Client: The target is a MoaD/ThiS family protein from Myxococcia, possibly just one domain of it. The site spans a strand surface including valines and a tryptophan, plus neighbouring loops and helices.

Target sequence: MAVFVVPPALEAELGQDVVRSDAPDVASLLAEVRLRLSVERQALLERGALLVNGRSIHRLRGLDTPLAPEDQVWLVFPAAGG

Starting antibody Fv: VH: QVQLQESGPGLVKPSETLSLTCTVSGGSISSDFGYWGWIRQPPGKGLEWIGSIYYLGSTYYNPSLKSRVTISVDTSKNQFSLKMNSMTAADTAVYYCARKGQYAADGDYVGYPFNFDYWGQGTLVTVSS VL: QSALTQPPSVSGAPGQRVAISCTGSSATIGPENGVHWYQQLPRTAPKLLIYGNNQRPSGVPDRFSGSQSGTSASLVITGLQPEDEADYFCQSNTNFGRTAVFGTGTKVTVL

Consultant: Numbering runs sequentially along each chain. All structures and binding effects here are computed, not measured in a laboratory.

Client: The first candidate is heavy-chain D32->A/Y103->W with light-chain F96->Y. D32 salt-bridges target R41 and touches A9, Y103 grazes target V76, F77 and A79, and F96 rests on target V5, V18 and Q72. How's binding affected?

Consultant: Negatively, in the prediction, with no reliable pose. Losing the salt bridge or enlarging residue 103 might matter, but the edits can't be separated. The start remains the working design.

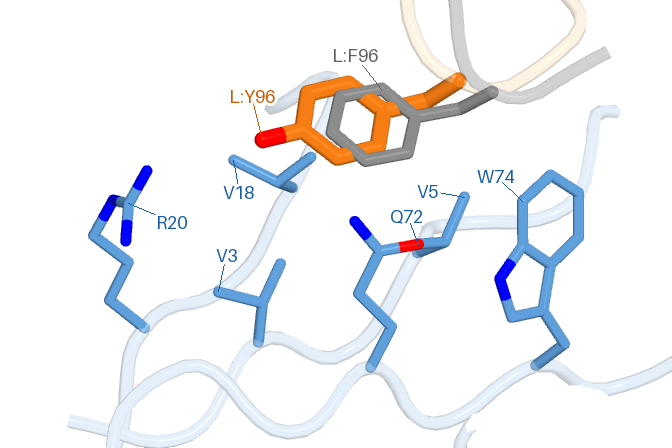
Light-chain F96->Y near target V5, V18 and Q72, with the old side chain gray, the new one orange and target residues blue. Dashes in these pictures mark polar contacts in a single prediction; the text follows the consensus of the predictions, so the two can differ.

Client: Evaluate heavy-chain Y54->E with light-chain F96->L/G97->A/R98->L. Y54 lies against target P8 and A9, F96 covers the target valines, and G97 skims target W74. R98 salt-bridges target E11, hydrogen-bonds to V6's backbone and touches D17.

Consultant: It probably underperforms the working design, and its placement is uncertain. Removing two aromatic rings and a charge pairing plausibly costs too much.

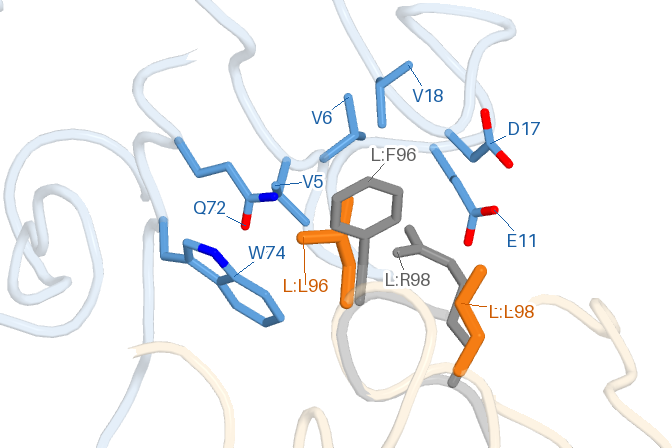
Light-chain F96->L/R98->L overlaid on the earlier pose, near target V5, E11 and D17.

Client: Assess heavy-chain Y54->S alone, at the contact with target P8 and A9. Does affinity rise or fall?

Consultant: It likely falls, and no dependable pose emerges. Aromatic rings pack well against proline, and serine is probably too small to substitute.

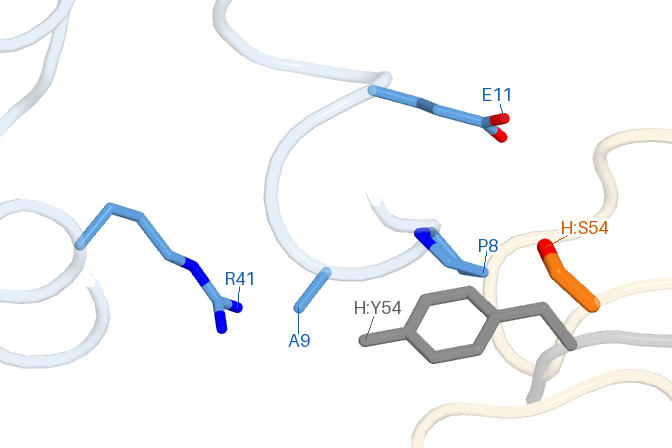
Heavy-chain Y54->S beside target P8 and A9.

Client: How's binding affected by heavy-chain Y103->G/A104->N with light-chain F96->Y? Y103 has only glancing contacts, A104 touches target V76 and P78 and pairs backbones with F77, and F96 meets target V5, V18 and Q72.

Consultant: Positively, by prediction, so this becomes the working design. G103 forms a backbone hydrogen bond with target A79, N104 has no consistent contact, and Y96 keeps both valines. Heavy-chain V110 now reaches target L51 and P78. Glycine may let CDR-H3 settle differently, though no edit earns individual credit.

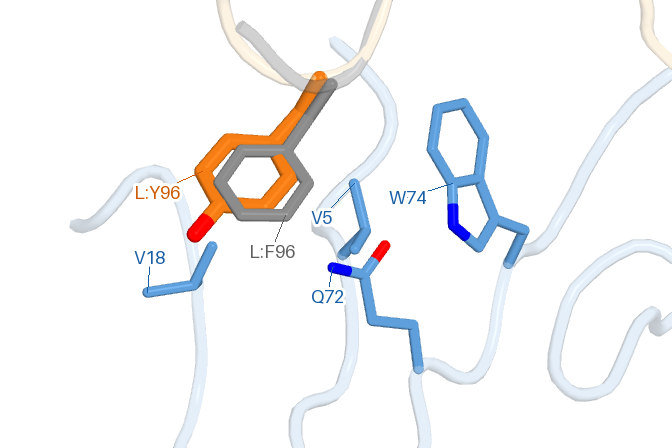
Light-chain F96->Y beside target V5, V18 and Q72.

Client: Evaluate heavy-chain Y54->L/Y60->G/Q102->M/Y118->G. Y54 covers target P8 and A9, Y60 hydrogen-bonds to target E11, and Q102 touches target V76 and F77, bonding to the latter's backbone. Y118 has no regular contact.

Consultant: It probably underperforms by a wide margin, with no trustworthy pose. Glycine and methionine can't reproduce those side-chain hydrogen bonds, which may compound the loss of the ring at 54.

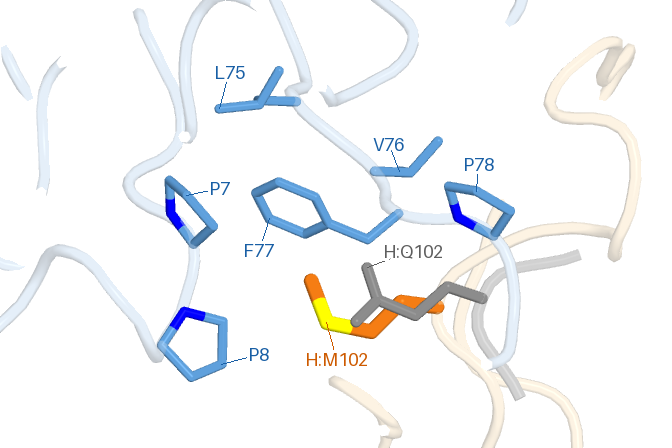
Heavy-chain Q102->M near target V76 and F77.

Client: Assess light-chain Y96->R, where tyrosine sits on target V5 and V18.

Consultant: It is likely to lose affinity. Arginine still touches both valines but brings positive charge close to target R20, suggesting repulsion. Light-chain R98 also loses a hydrogen bond to target D17's backbone.

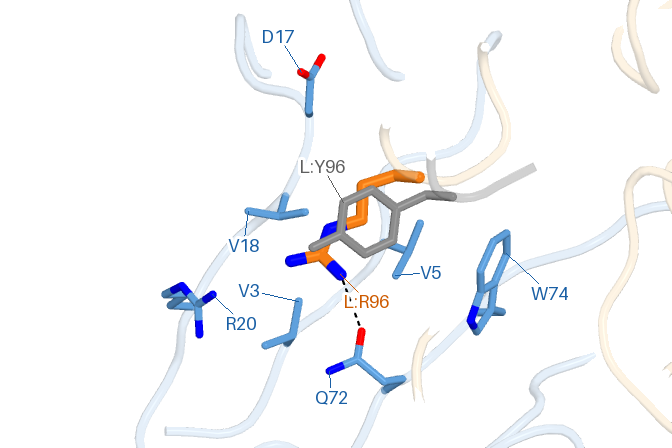
Light-chain Y96->R near target V5, V18 and R20.

Client: How's binding affected by heavy-chain Y35->L/D108->E with light-chain Y96->F? Y35 touches target P8, D108 touches target H58, and Y96 sits on the valines.

Consultant: It isn't much, as modelled, so the working design stays. L35 keeps target P8, E108 just brushes target R59, and F96 adds target Q72, while light-chain R98 loses its bond to target D17's backbone. Small gains and losses may cancel.

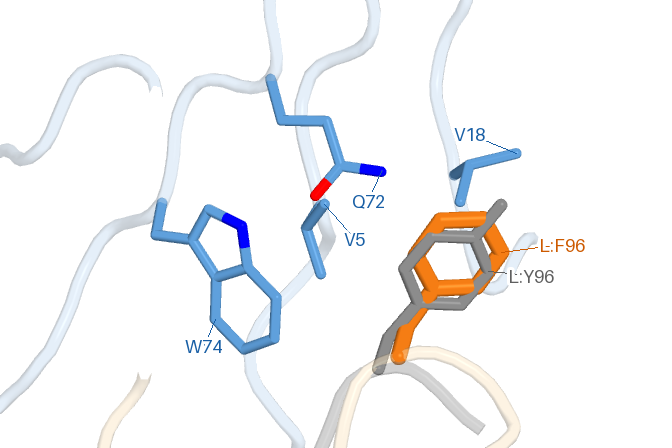
Light-chain Y96->F with target V5, V18 and Q72.

Client: Evaluate light-chain Y96->F by itself, at that same contact with target V5 and V18.

Consultant: It probably underperforms the working design. Phenylalanine touches the same valines, so the contacts don't explain the drop. The hydroxyl seems useful, and the previous candidate's other edits may have offset its loss.

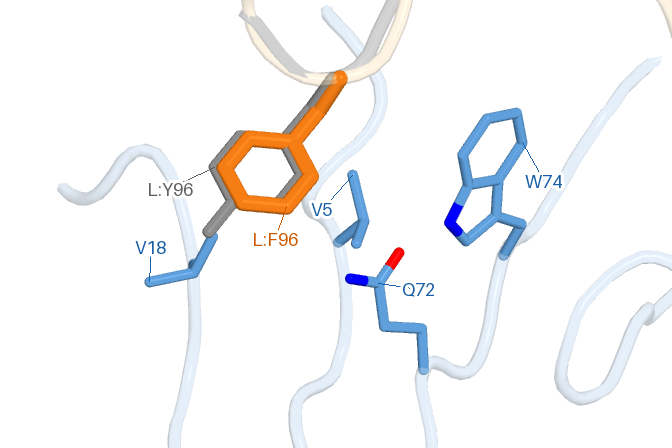
Light-chain Y96->F against target V5 and V18.

Client: Assess heavy-chain Y54->R/D108->V/F114->V. The old residues meet target P8 and A9, H58, and W74, respectively.

Consultant: It is likely to lose a great deal of affinity, and the pose is unresolved. Giving up rings against both proline and tryptophan is a plausible cause.

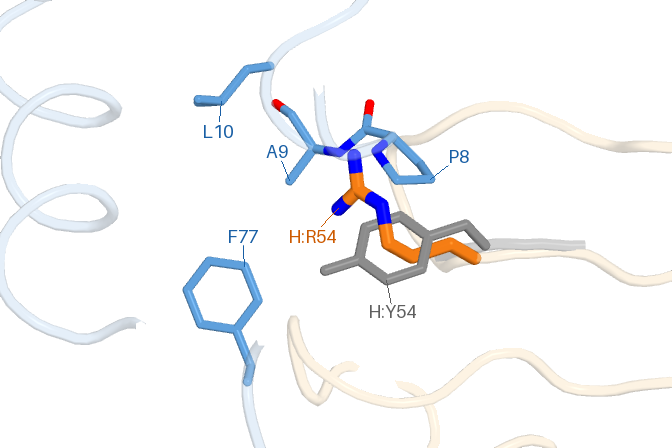
Heavy-chain Y54->R superimposed on the earlier pose, near target P8 and A9.

Client: How's binding affected by heavy-chain G57->L/D108->A/G111->R/F114->G? G57 has no lasting contact, D108 touches target H58, G111 grazes target L51 and G54, and F114 leans on target W74.

Consultant: Very negatively, the prediction says, with no credible pose. Replacing loop glycines could strain the backbone, and removing F114's ring could leave a cavity, but neither is tested alone.

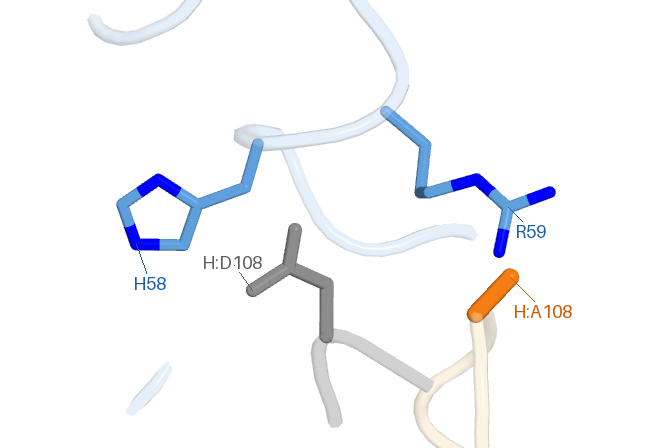
Heavy-chain D108->A laid onto the earlier pose, near target H58 and R59.

Client: Evaluate light-chain E32->N. The glutamate lies against target N53 and Q72.

Consultant: It probably outperforms the working design and takes its place. Asparagine keeps both contacts and adds a hydrogen bond to target N53. A shorter, neutral amide seems to suit this polar patch, even though a few contacts elsewhere drop away.

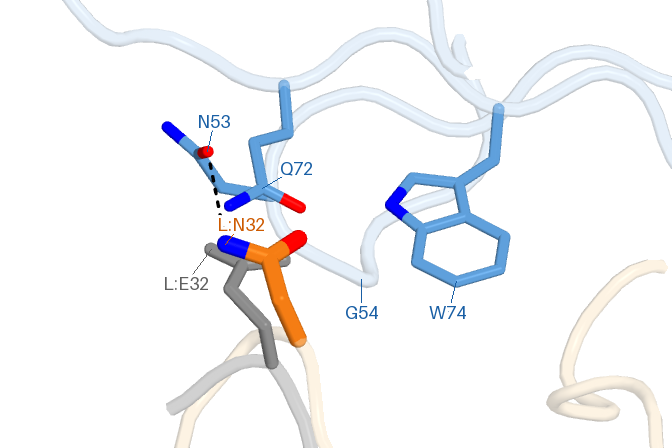
Light-chain E32->N beside target N53 and Q72.

Client: Assess heavy-chain Y109->W with light-chain Y96->N. Y109 has no stable contact. In the current model, Y96 touches target V5, V18 and Q72 and hydrogen-bonds to R20.

Consultant: Expect a large loss of affinity. W109 reaches target L51, but N96 keeps only target V5. Hydrogen bonds from heavy-chain S58 to target E11 and light-chain N32 to target N53 also vanish. Asparagine probably can't span the patch that tyrosine covers.

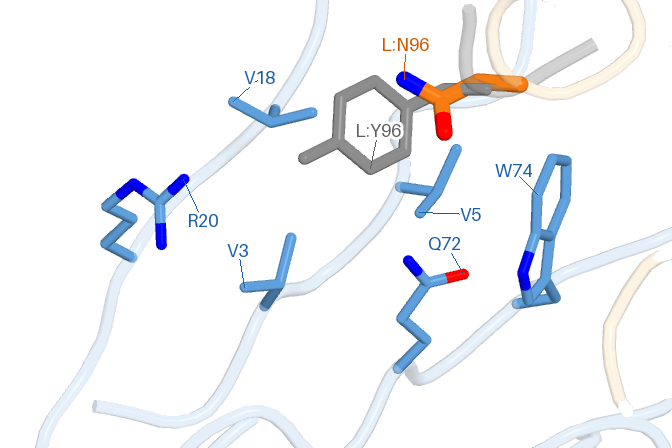
Light-chain Y96->N near target V5, V18, R20 and Q72.

Client: How's binding affected by heavy-chain D32->E/N104->A/Y112->W/F114->Y? D32 salt-bridges target R41, N104 now pairs backbones with target F77, Y112 touches target G54, and F114 meets target P8 and W74.

Consultant: Positively, as computed, and all four edits carry forward. E32 keeps the salt bridge, A104 only grazes target A79, and Y114 keeps target W74. W112 spreads across target L51, G54 and W74. That broader packing may outweigh several contacts lost elsewhere, though its contribution isn't isolated.

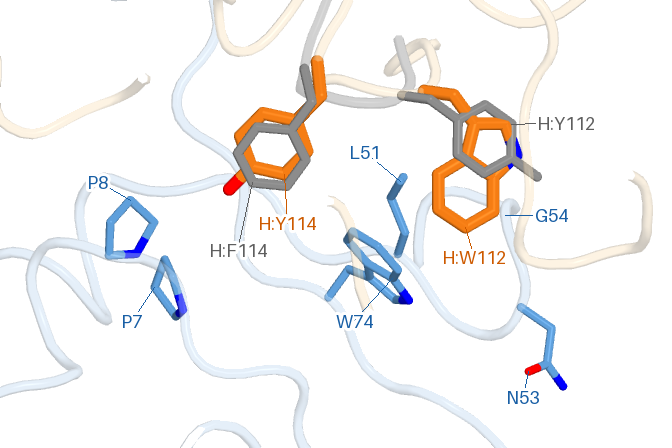
Heavy-chain Y112->W/F114->Y around target L51, G54 and W74.

Client: Evaluate heavy-chain Y114->R with light-chain Y96->R/R98->P. Y114 touches target W74, and Y96 covers target V5, V18 and Q72. R98 salt-bridges target E11 and D17 and bonds to V6's backbone.

Consultant: It probably falls far short of the working design, and no convincing pose appears. Charges replace two rings on largely nonpolar surface, while proline can't supply arginine's bonds. Any of these could contribute.

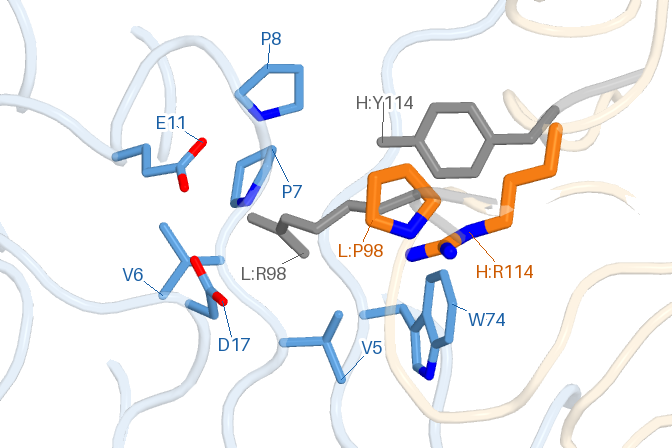
Heavy-chain Y114->R and light-chain R98->P overlaid on the earlier pose, near target E11, D17 and W74.

Client: Assess light-chain G97->F/R98->E. G97 skims target W74, while R98 holds target V6, E11 and D17.

Consultant: It is likely to lose affinity sharply. F97 gains packing against target V5, P8 and W74, but E98 gives up the salt bridges and puts negative charge beside target D17. The charge reversal probably overwhelms the extra packing.

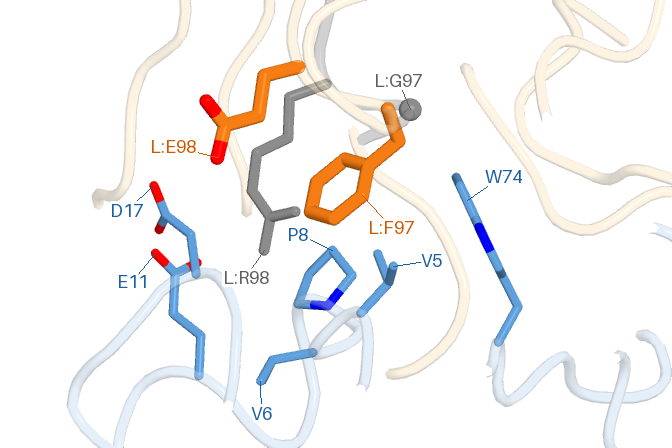
Light-chain G97->F/R98->E near target V5, E11, D17 and W74.

Client: How's binding affected by heavy-chain D108->Q with light-chain G97->F? D108 currently has no persistent contact, and G97 only brushes target W74.

Consultant: Positively, in the model, making this the working design. Q108 touches target H58 and makes a backbone hydrogen bond with S56. F97 packs against target V5 and W74, plausibly filling space glycine leaves empty. Heavy-chain E32 loses its salt bridge to target R41, and heavy-chain Y114 loses target W74. Either edit may drive the gain, but it further implicates E98 in the previous loss.

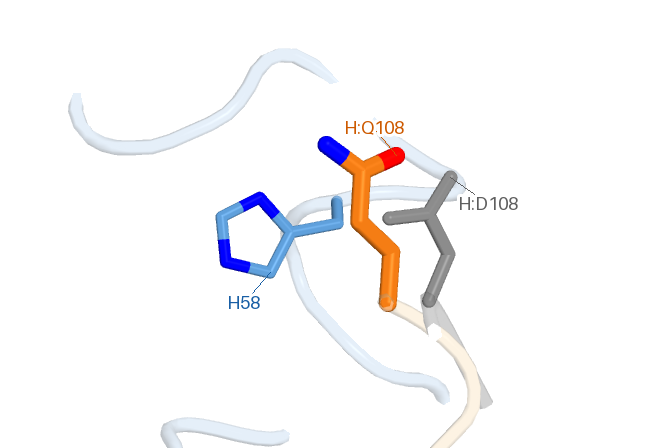
Heavy-chain D108->Q beside target H58.

Client: Which design is best overall?

Consultant: That last one, predicted to bind far better than the start, with a confidently modelled interface. It carries heavy-chain D32->E/Y103->G/D108->Q/Y112->W/F114->Y and light-chain E32->N/F96->Y/G97->F.

Final sequences: VH: QVQLQESGPGLVKPSETLSLTCTVSGGSISSEFGYWGWIRQPPGKGLEWIGSIYYLGSTYYNPSLKSRVTISVDTSKNQFSLKMNSMTAADTAVYYCARKGQGAADGQYVGWPYNFDYWGQGTLVTVSS VL: QSALTQPPSVSGAPGQRVAISCTGSSATIGPNNGVHWYQQLPRTAPKLLIYGNNQRPSGVPDRFSGSQSGTSASLVITGLQPEDEADYFCQSNTNYFRTAVFGTGTKVTVL

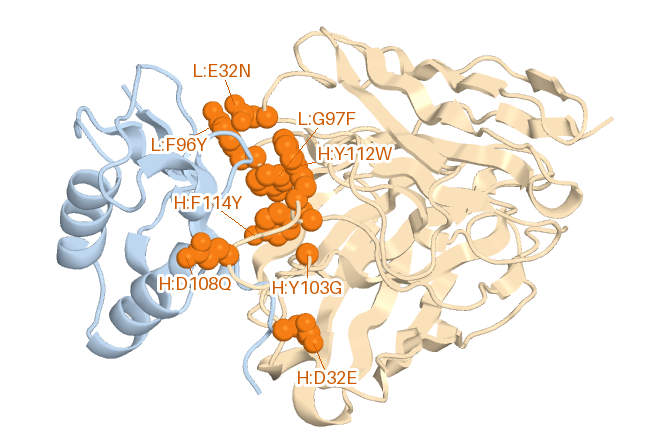
The final complex, with the target pale blue, the binder pale orange and side chains differing from the start as orange spheres.

Client: What does this target want from a binder?

Consultant: The predictions favor aromatic cover on its nonpolar surface: heavy-chain Y54 on target P8 and A9, light-chain Y96 on the target valines with its hydroxyl near R20, and light-chain F97 and heavy-chain W112 against target W74. Heavy-chain F33, V110 and P113 add packing, though none is varied here.

Among polar partners, they favor positive light-chain R98 by target E11 and D17, and neutral light-chain N32 by target N53. Heavy-chain Y60 and Q102 supply hydrogen bonds to target E11 and the F77 backbone. Single edits support only Y54, Y96 and N32; the rest is inferred from combinations and contacts.

The predictions argue against shrinking heavy-chain 54, putting positive charge at light-chain 96 or negative charge at light-chain 98, and, less certainly, removing the ring at heavy-chain 114.